# Substitutions in a minibinder against exodeoxyribonuclease 7 small subunit

The target was the exodeoxyribonuclease 7 small subunit from Hymenobacteraceae.

Target sequence: MTPYKDIKTMTYREATQELEEILRAIENDSVDVDELTQKVQRSSQLIKLCKEKLRAAEQAIDQVFNEENCEEPAKQKKAEGKVSGSGTLF

Starting binder sequence: SEYRRKMRKADRAMNRLERLLEELERRKGSSRDIRKIIRASNIFIKEQEEFMEVLEEMGGEDHEERIKLLKLIIRLLNVLIRFVKRLLAQ

Computed backbone of the complex, before any changes:
Amino acid sequence: MTPYKDIKTMTYREATQELEEILRAIENDSVDVDELTQKVQRSSQLIKLCKEKLRAAEQAIDQVFNEENCEEPAKQKKAEGKVSGSGTLF
Amino acid sequence: SEYRRKMRKADRAMNRLERLLEELERRKGSSRDIRKIIRASNIFIKEQEEFMEVLEEMGGEDHEERIKLLKLIIRLLNVLIRFVKRLLAQ
């Protein structure tokens, strides 16, 4: 049974927890020089996963707030002439 | 817009972090490259501290996880900088 999970199956939360464990091990000097290289490589992979998940969440949030920032051609572009606002929250 | 600009800035900083970790993994003993990594890491830490202040001002729990990740990354960088400085002193 392998002691660590495949990156592709990890959630953001699992990745940040593993990052914290790696960090604590290095802070406590519990890591040999040989292990340090592996821990750094693992940390890089975990950070890459976390970055991708945060970027996707940020783009979705940004689109909801801006309404006009549409990079998807899922629907025809919003008519730029329709400025009749539905702005209920200011 | 301002929020998006800050998010793109954070994304570039994380790309720089990935490069710093790869260079640390390949450690070659070149003190010049190591000093560049330390300098870039300190700049990254400052930029992320400013970004976290922006996220905290926006409020809400939707940014709390990003702040936690950034704090973990900053702690990891500080620990790695300390370890790399020890290697330089050899």

No binding measurements entered this work; every structure and effect described was predicted.

## 1. Asn15Gln/Val79Trp

Carrying Asn15Gln/Val79Trp, the binder was predicted to interact with the target about as strongly as the starting design. Neither sequence could be placed reliably on the target, so little was learned about these helix 1 and helix 3 positions. The starting sequence remained the working design.

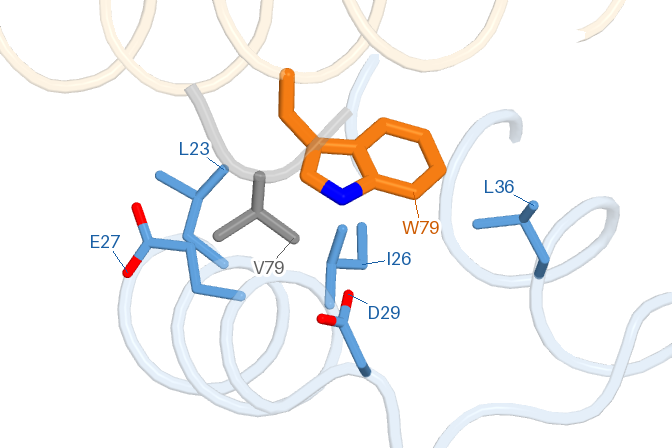
Val79Trp with target Leu23, Ile26 and Glu27; in all close-ups, the old side chain is gray, the new one orange and the target's residues blue. Throughout, dashed lines are the polar contacts of just the one model drawn; the text follows the consensus of the predictions, so the two can differ.

## 2. Met7Glu

For Met7Glu, the predicted outcome was a gain of affinity. The binder now adopted a well-defined pose, in which Glu7 on helix 1 formed a salt bridge with target Arg55. This charge pairing, unavailable to methionine, probably helped anchor the helix. The mutant became the working design.

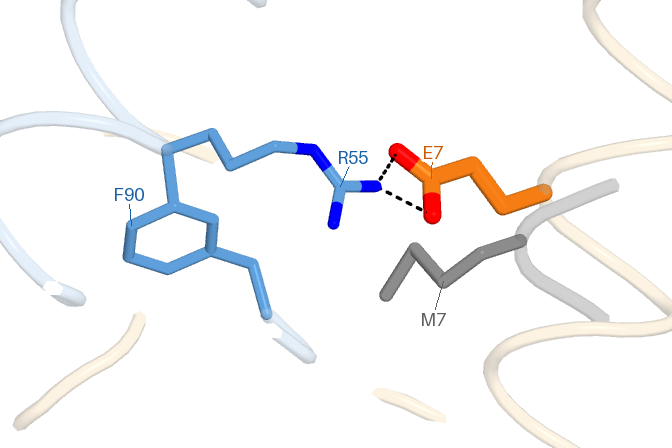
Met7Glu with target Arg55 and Phe90, the old binder superposed on the new pose.

## 3. Leu72Ile

Put simply, Leu72Ile left the modelled binder holding the target as tightly as before. On helix 3, Leu72 had rested against target Leu19 and Glu20, whereas isoleucine met Thr16 and Leu19. Either isomer apparently covered this nonpolar spot adequately, and leucine was retained.

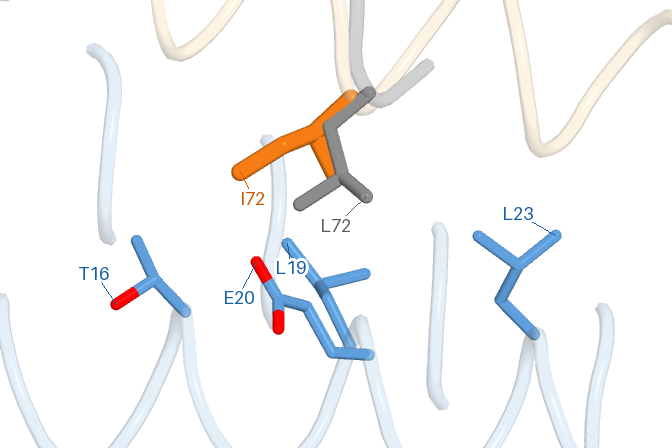
Leu72Ile with target Thr16, Leu19, Glu20 and Leu23.

## 4. Leu21Ile

The Leu21Ile mutant appeared, by prediction, to bind about as strongly as the working design. Both side chains reached from helix 1 to target Val40. Elsewhere, binder Leu69 and Phe83 gained contact with target Lys51 and Val33, respectively, while binder Val79 lost target Leu23. The substitution was not kept.

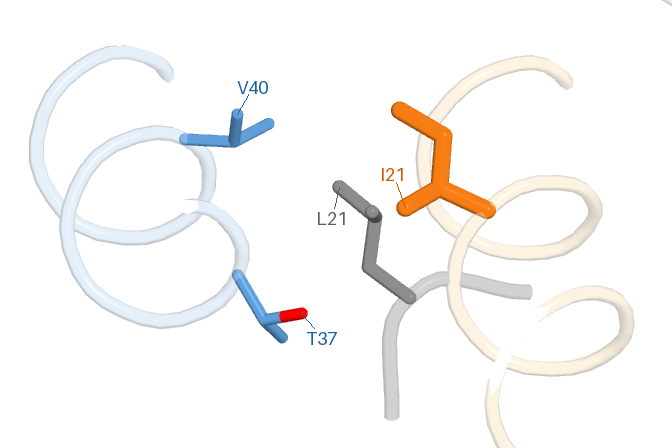
Leu21Ile with target Thr37 and Val40.

## 5. His63Arg

As a result of His63Arg, predicted affinity was neither gained nor lost. Histidine on helix 3 only grazed target Glu58, and arginine did the same. Despite the complementary charges, no salt bridge formed, and the working design was unchanged.

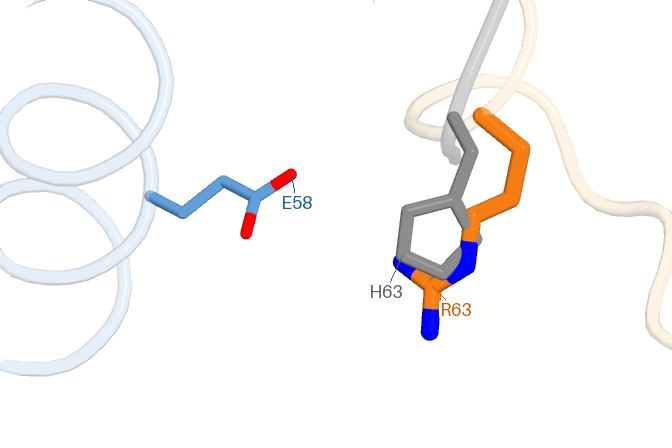
His63Arg with target Glu58.

## 6. Glu7Arg

The Glu7Arg mutant lost predicted affinity. Glu7 had paired with target Arg55, but with arginine in its place the binder had no dependable pose. Like-charge repulsion may have contributed, although neutral methionine had also failed to settle the binder, suggesting that the acid itself mattered. Glu7 was retained.

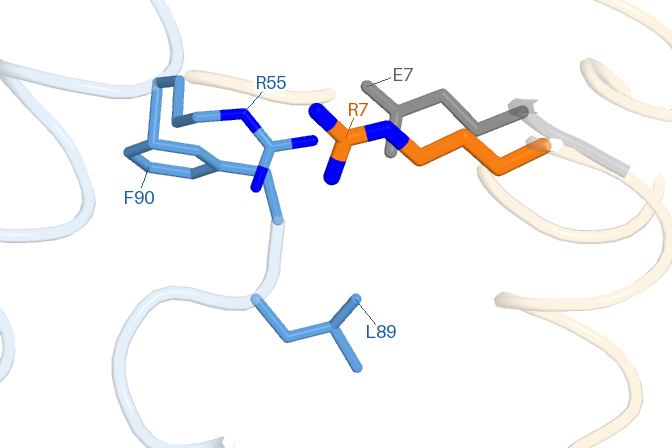
Glu7Arg with target Arg55, Leu89 and Phe90, the mutant superposed on the earlier design's pose.

## 7. Glu22Thr

With Glu22Thr, the computed interaction matched that of the working design. Glu22 on helix 1 had brushed target Gln41, and threonine made no consistent contact. Binder Arg75 gained a salt bridge with target Glu27, while binder Phe83 and Leu87 lost target Ile26 and Val33, respectively. The glutamate seemed dispensable, but the substitution was not adopted.

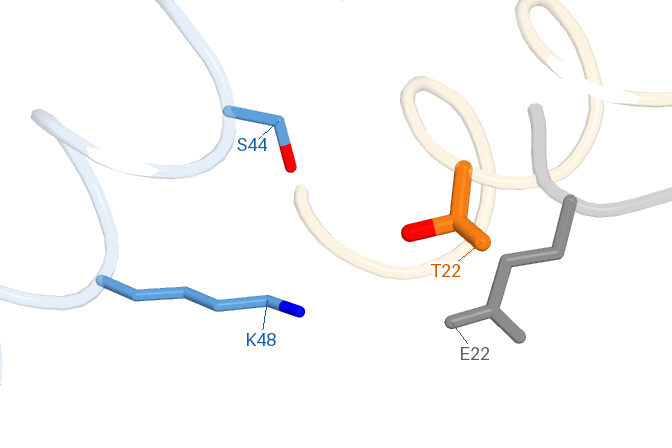
Glu22Thr with target Ser44 and Lys48, the old binder superposed on the new pose.

## 8. Leu76Asn

The predicted outcome of Leu76Asn was a large loss of affinity. Leu76 on helix 3 had lain against target Leu23, and the mutant could no longer be positioned with confidence. A shorter, polar amide was probably a poor partner for this hydrophobic surface, since burying it would cost hydrogen bonds to water. The mutant was discarded.

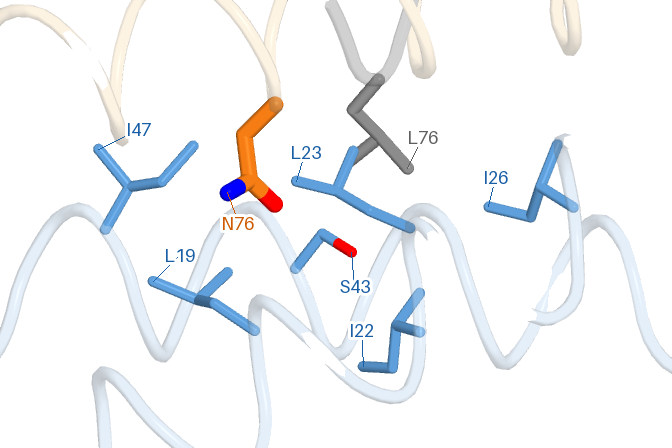
Leu76Asn with target Leu19, Ile22, Leu23, Ile26 and Ser43.

## 9. Leu76Ile

In simple terms, Leu76Ile made the modelled binder hold the target less tightly. The defined pose, with its contact to target Leu23, was again lost, although the penalty was smaller than with asparagine. Hydrophobicity alone thus seemed insufficient: isoleucine branches closer to the backbone and may have fitted less well. Leu76 stayed.

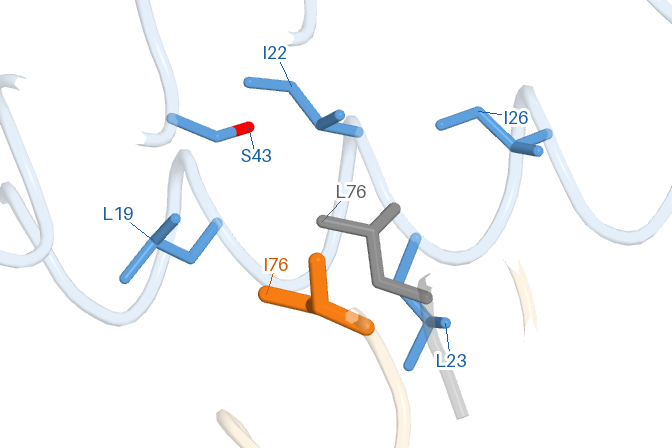
Leu76Ile with target Leu19, Ile22, Leu23, Ile26 and Ser43.

## 10. Glu18Met/Val79Ala

The Glu18Met/Val79Ala mutant was predicted to bind more strongly than the working design. On helix 1, Glu18 had touched and hydrogen-bonded to target Ser44; methionine gave up that bond but spread across Val40, Gln41 and Ser44. On helix 3, Val79 had contacted target Leu23, Ile26 and Glu27, whereas alanine met only Ile26. Binder Phe83 also gained target Val33, and binder Leu80 lost target Val40.

Broader nonpolar coverage by methionine or a closer approach allowed by alanine could have helped, but neither substitution was tested alone. Both entered the working design.

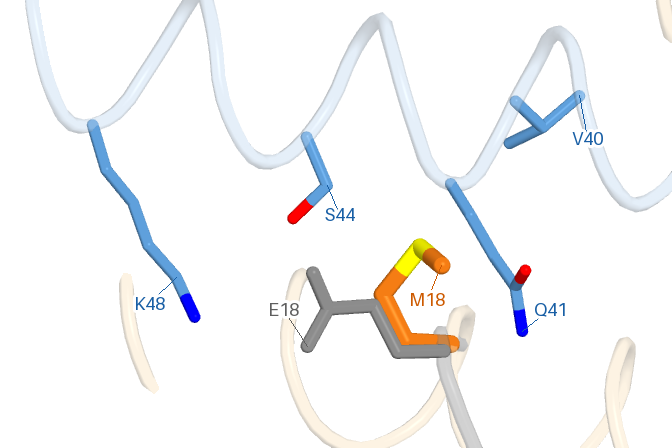
Glu18Met with target Val40, Gln41, Ser44 and Lys48.

## 11. Glu25Asp

Glu25Asp brought neither a gain nor a loss of predicted affinity. Both acids lay against target Thr37 from helix 1, but aspartate also sat close to the like-charged target Asp34. Any repulsion was apparently too mild to matter, and Glu25 was retained.

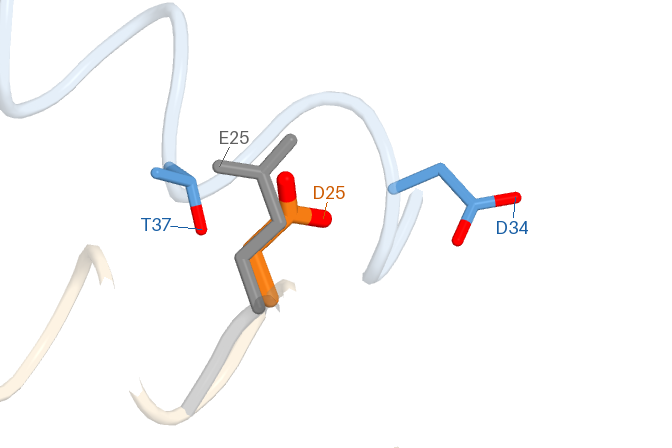
Glu25Asp with target Asp34 and Thr37.

## 12. Arg86Lys

The Arg86Lys mutant kept its predicted affinity. Near the end of helix 3, lysine reproduced the salt bridge that arginine had made with Asp29 in a target loop. Either positive side chain seemed to serve, and the working design kept arginine.

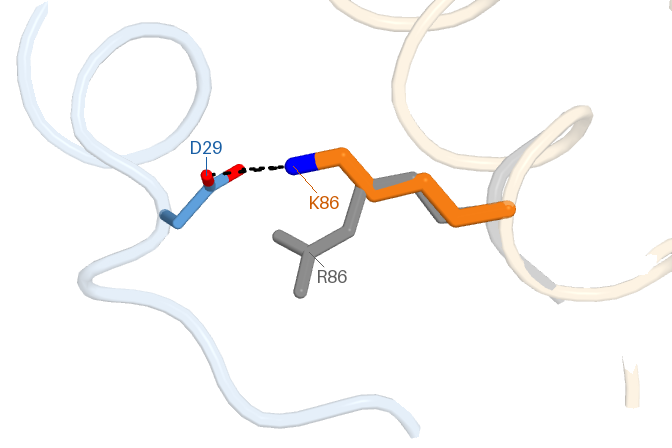
Arg86Lys with target Asp29, the old binder superposed on the new pose.

## 13. Leu80Asp/Phe83Asp

Carrying Leu80Asp/Phe83Asp, the binder formed a far weaker predicted interaction than the working design. On helix 3, Leu80 had contacted target Leu36, and Phe83 had nestled among target Ile26, Val31, Val33 and Leu36. No reliable pose remained, most likely because short, charged side chains now faced a hydrophobic patch. The individual effects could not be separated, and both substitutions were rejected.

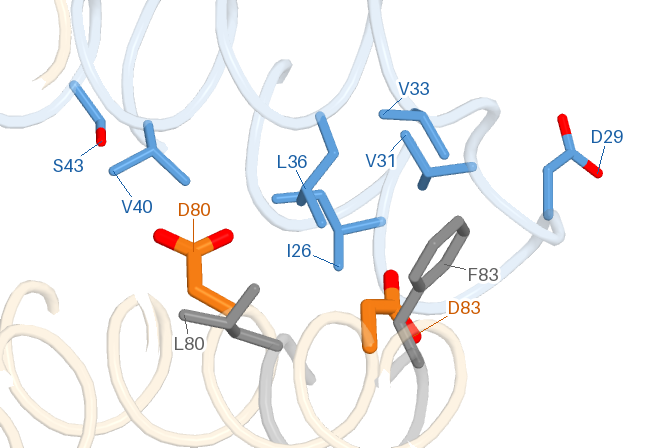
Leu80Asp/Phe83Asp with target Ile26, Val31, Val33, Leu36 and Val40.

## 14. Arg75Leu

For Arg75Leu, the prediction was no change in affinity. Arg75 on helix 3 had leaned against target Leu23 and formed a salt bridge with target Glu27; leucine preserved only the Leu23 contact. The bridge either contributed little or was compensated by nonpolar packing. Arg75 was retained.

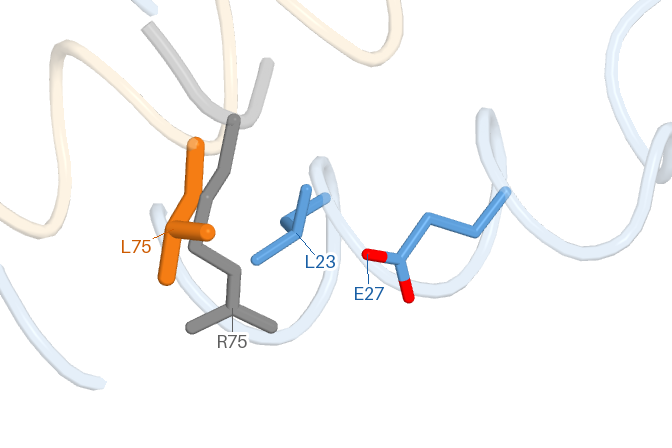
Arg75Leu with target Leu23 and Glu27.

## 15. Ala79Arg/Arg86Lys

Put simply, Ala79Arg/Arg86Lys made the modelled binder hold the target much less tightly. Ala79 had sat against target Ile26 and Arg86 had paired with target Asp29, but the mutant's placement became uncertain. Because Arg86Lys alone had been neutral, Arg79 was the likely cause, perhaps by forcing a long, charged side chain into a close nonpolar contact. Neither substitution was kept.

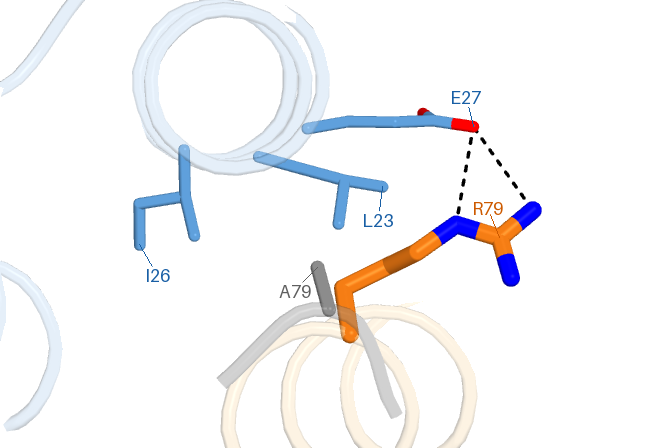
Ala79Arg with target Leu23, Ile26 and Glu27.

## 16. Glu22Arg

The Glu22Arg mutant appeared, by prediction, to bind far more strongly than the working design. Glu22 had only skimmed target Gln41, and arginine made similarly marginal contact with Thr37 and Gln41. Elsewhere, binder Leu21 gained a backbone hydrogen bond to target Thr37, and binder Glu65 and Arg75 settled against target Leu54 and Glu27, respectively. Binder Met18 and Glu25 lost their packing with target Ser44 and Thr37, and binder Glu65 lost a backbone hydrogen bond to target Tyr12.

The arginine's own contacts did not explain so large a gain. Since threonine had been neutral in an earlier background, the added positive charge or a subtle repositioning may have mattered more than removal of the acid. The mutant became the working design.

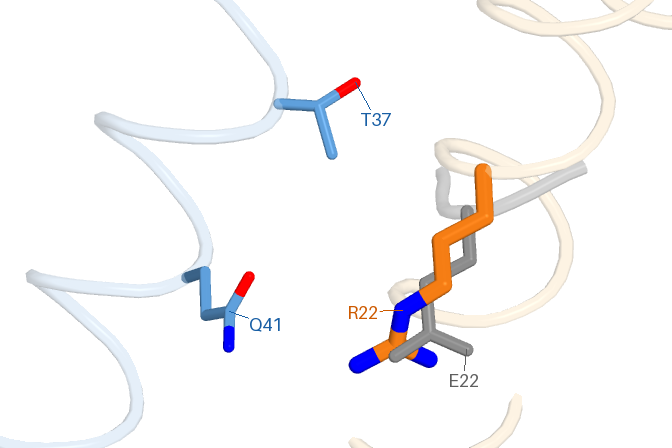
Glu22Arg with target Thr37 and Gln41.

## 17. Met14His

As a result of Met14His, predicted affinity was lost. Met14 on helix 1 had rested against target Ser44; histidine kept this contact, hydrogen-bonded to the serine and reached target Ile47. Binder Met18, Glu25 and Leu76 gained target Ser44, Thr37 and Ile22, respectively, but the contacts that had appeared with Glu22Arg at binder Leu21, Glu65 and Arg75 disappeared. The rigid, polar ring may have shifted the binder despite its extra local contacts. Met14 was retained.

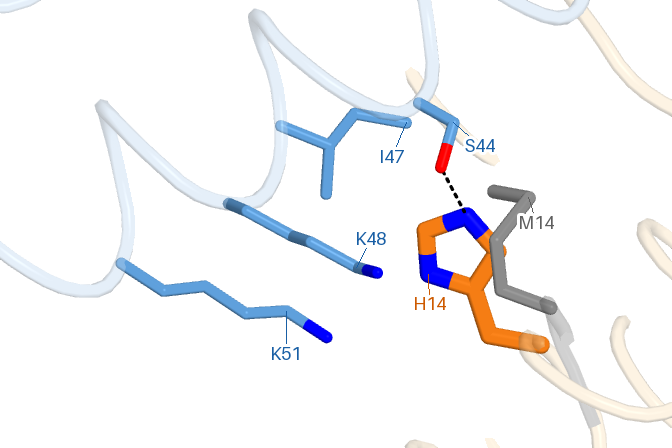
Met14His with target Ser44, Ile47, Lys48 and Lys51.

## 18. Leu87Met

The Leu87Met mutant retained the predicted affinity of the working design. Both residues met target Val33 from the end of helix 3, suggesting that this site tolerated hydrophobic side chains of different shapes. The substitution was not carried forward.

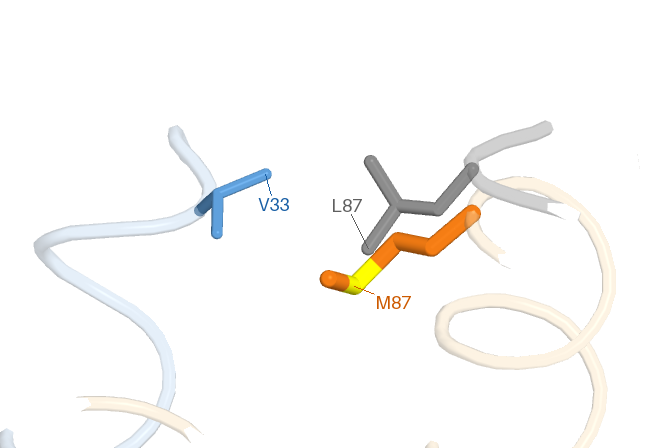
Leu87Met with target Val33.

## 19. Leu21Val/Glu25Ala

With Leu21Val/Glu25Ala, the computed interaction was weaker than that of the working design. Valine preserved the packing of Leu21 against target Thr37 and Val40, but the backbone hydrogen bond to Thr37 was lost. Glu25 had grazed target Asp34 and Thr37, whereas alanine lay against Thr37. Binder Met14, Met18 and Phe83 gained target Ile47, Ser44 and Asp32, respectively, while binder Arg75 lost target Glu27, including the salt bridge, and binder Leu76 lost target Ser43.

Shortening both side chains may have reseated helix 1, although neither substitution could be singled out. The mutant was discarded.

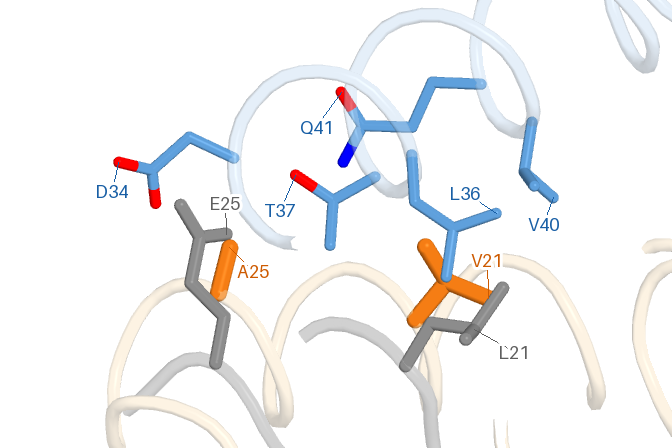
Leu21Val/Glu25Ala with target Asp34, Leu36, Thr37, Val40 and Gln41.

## Final design and the target's preferences

The best design overall carried Met7Glu/Glu18Met/Glu22Arg/Val79Ala. It had a confidently modelled interface and was predicted to bind far better than the starting design.

Final binder sequence: SEYRRKERKADRAMNRLMRLLRELERRKGSSRDIRKIIRASNIFIKEQEEFMEVLEEMGGEDHEERIKLLKLIIRLLNALIRFVKRLLAQ

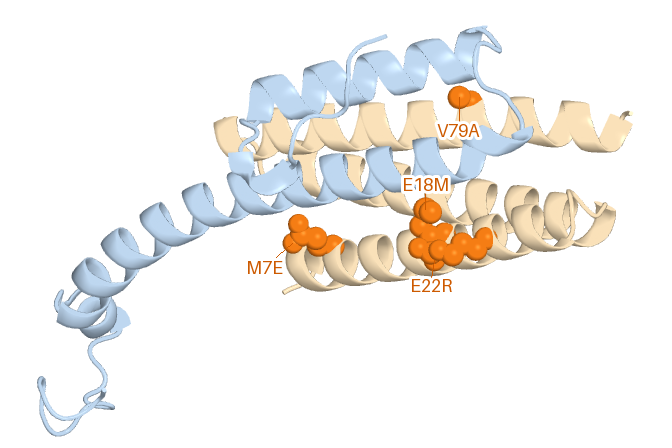
The final complex, with the target in pale blue, the binder in pale orange and side chains differing from the start as orange spheres.

The predictions favored a hydrophobic face on binder helix 3: Leu76 against target Leu23, a small Ala79 against Ile26, and Leu80 and Phe83 over the patch around Leu36. Binder positions 72 and 87 accepted similar nonpolar residues, while the untested Leu69 and Ile73 extended this face to target Cys50 and Ile47. On helix 1, the favored design used Met14, Met18 and Leu21 to cover the target helix from Thr37 to Ser44.

Among charged binder residues, the predictions favored glutamate at position 7, opposite target Arg55, and arginine at position 22, whose role remained unexplained. Arginine or lysine at position 86 paired with target Asp29. Binder Asp11 and Arg66 formed untested salt bridges with target Lys51 and Glu58, whereas the bridge from binder Arg75 was replaceable.

The predictions disfavored asparagine or isoleucine at binder position 76, arginine at 7 or 79, histidine at 14, paired aspartates at 80 and 83, and shortening residues 21 and 25 together.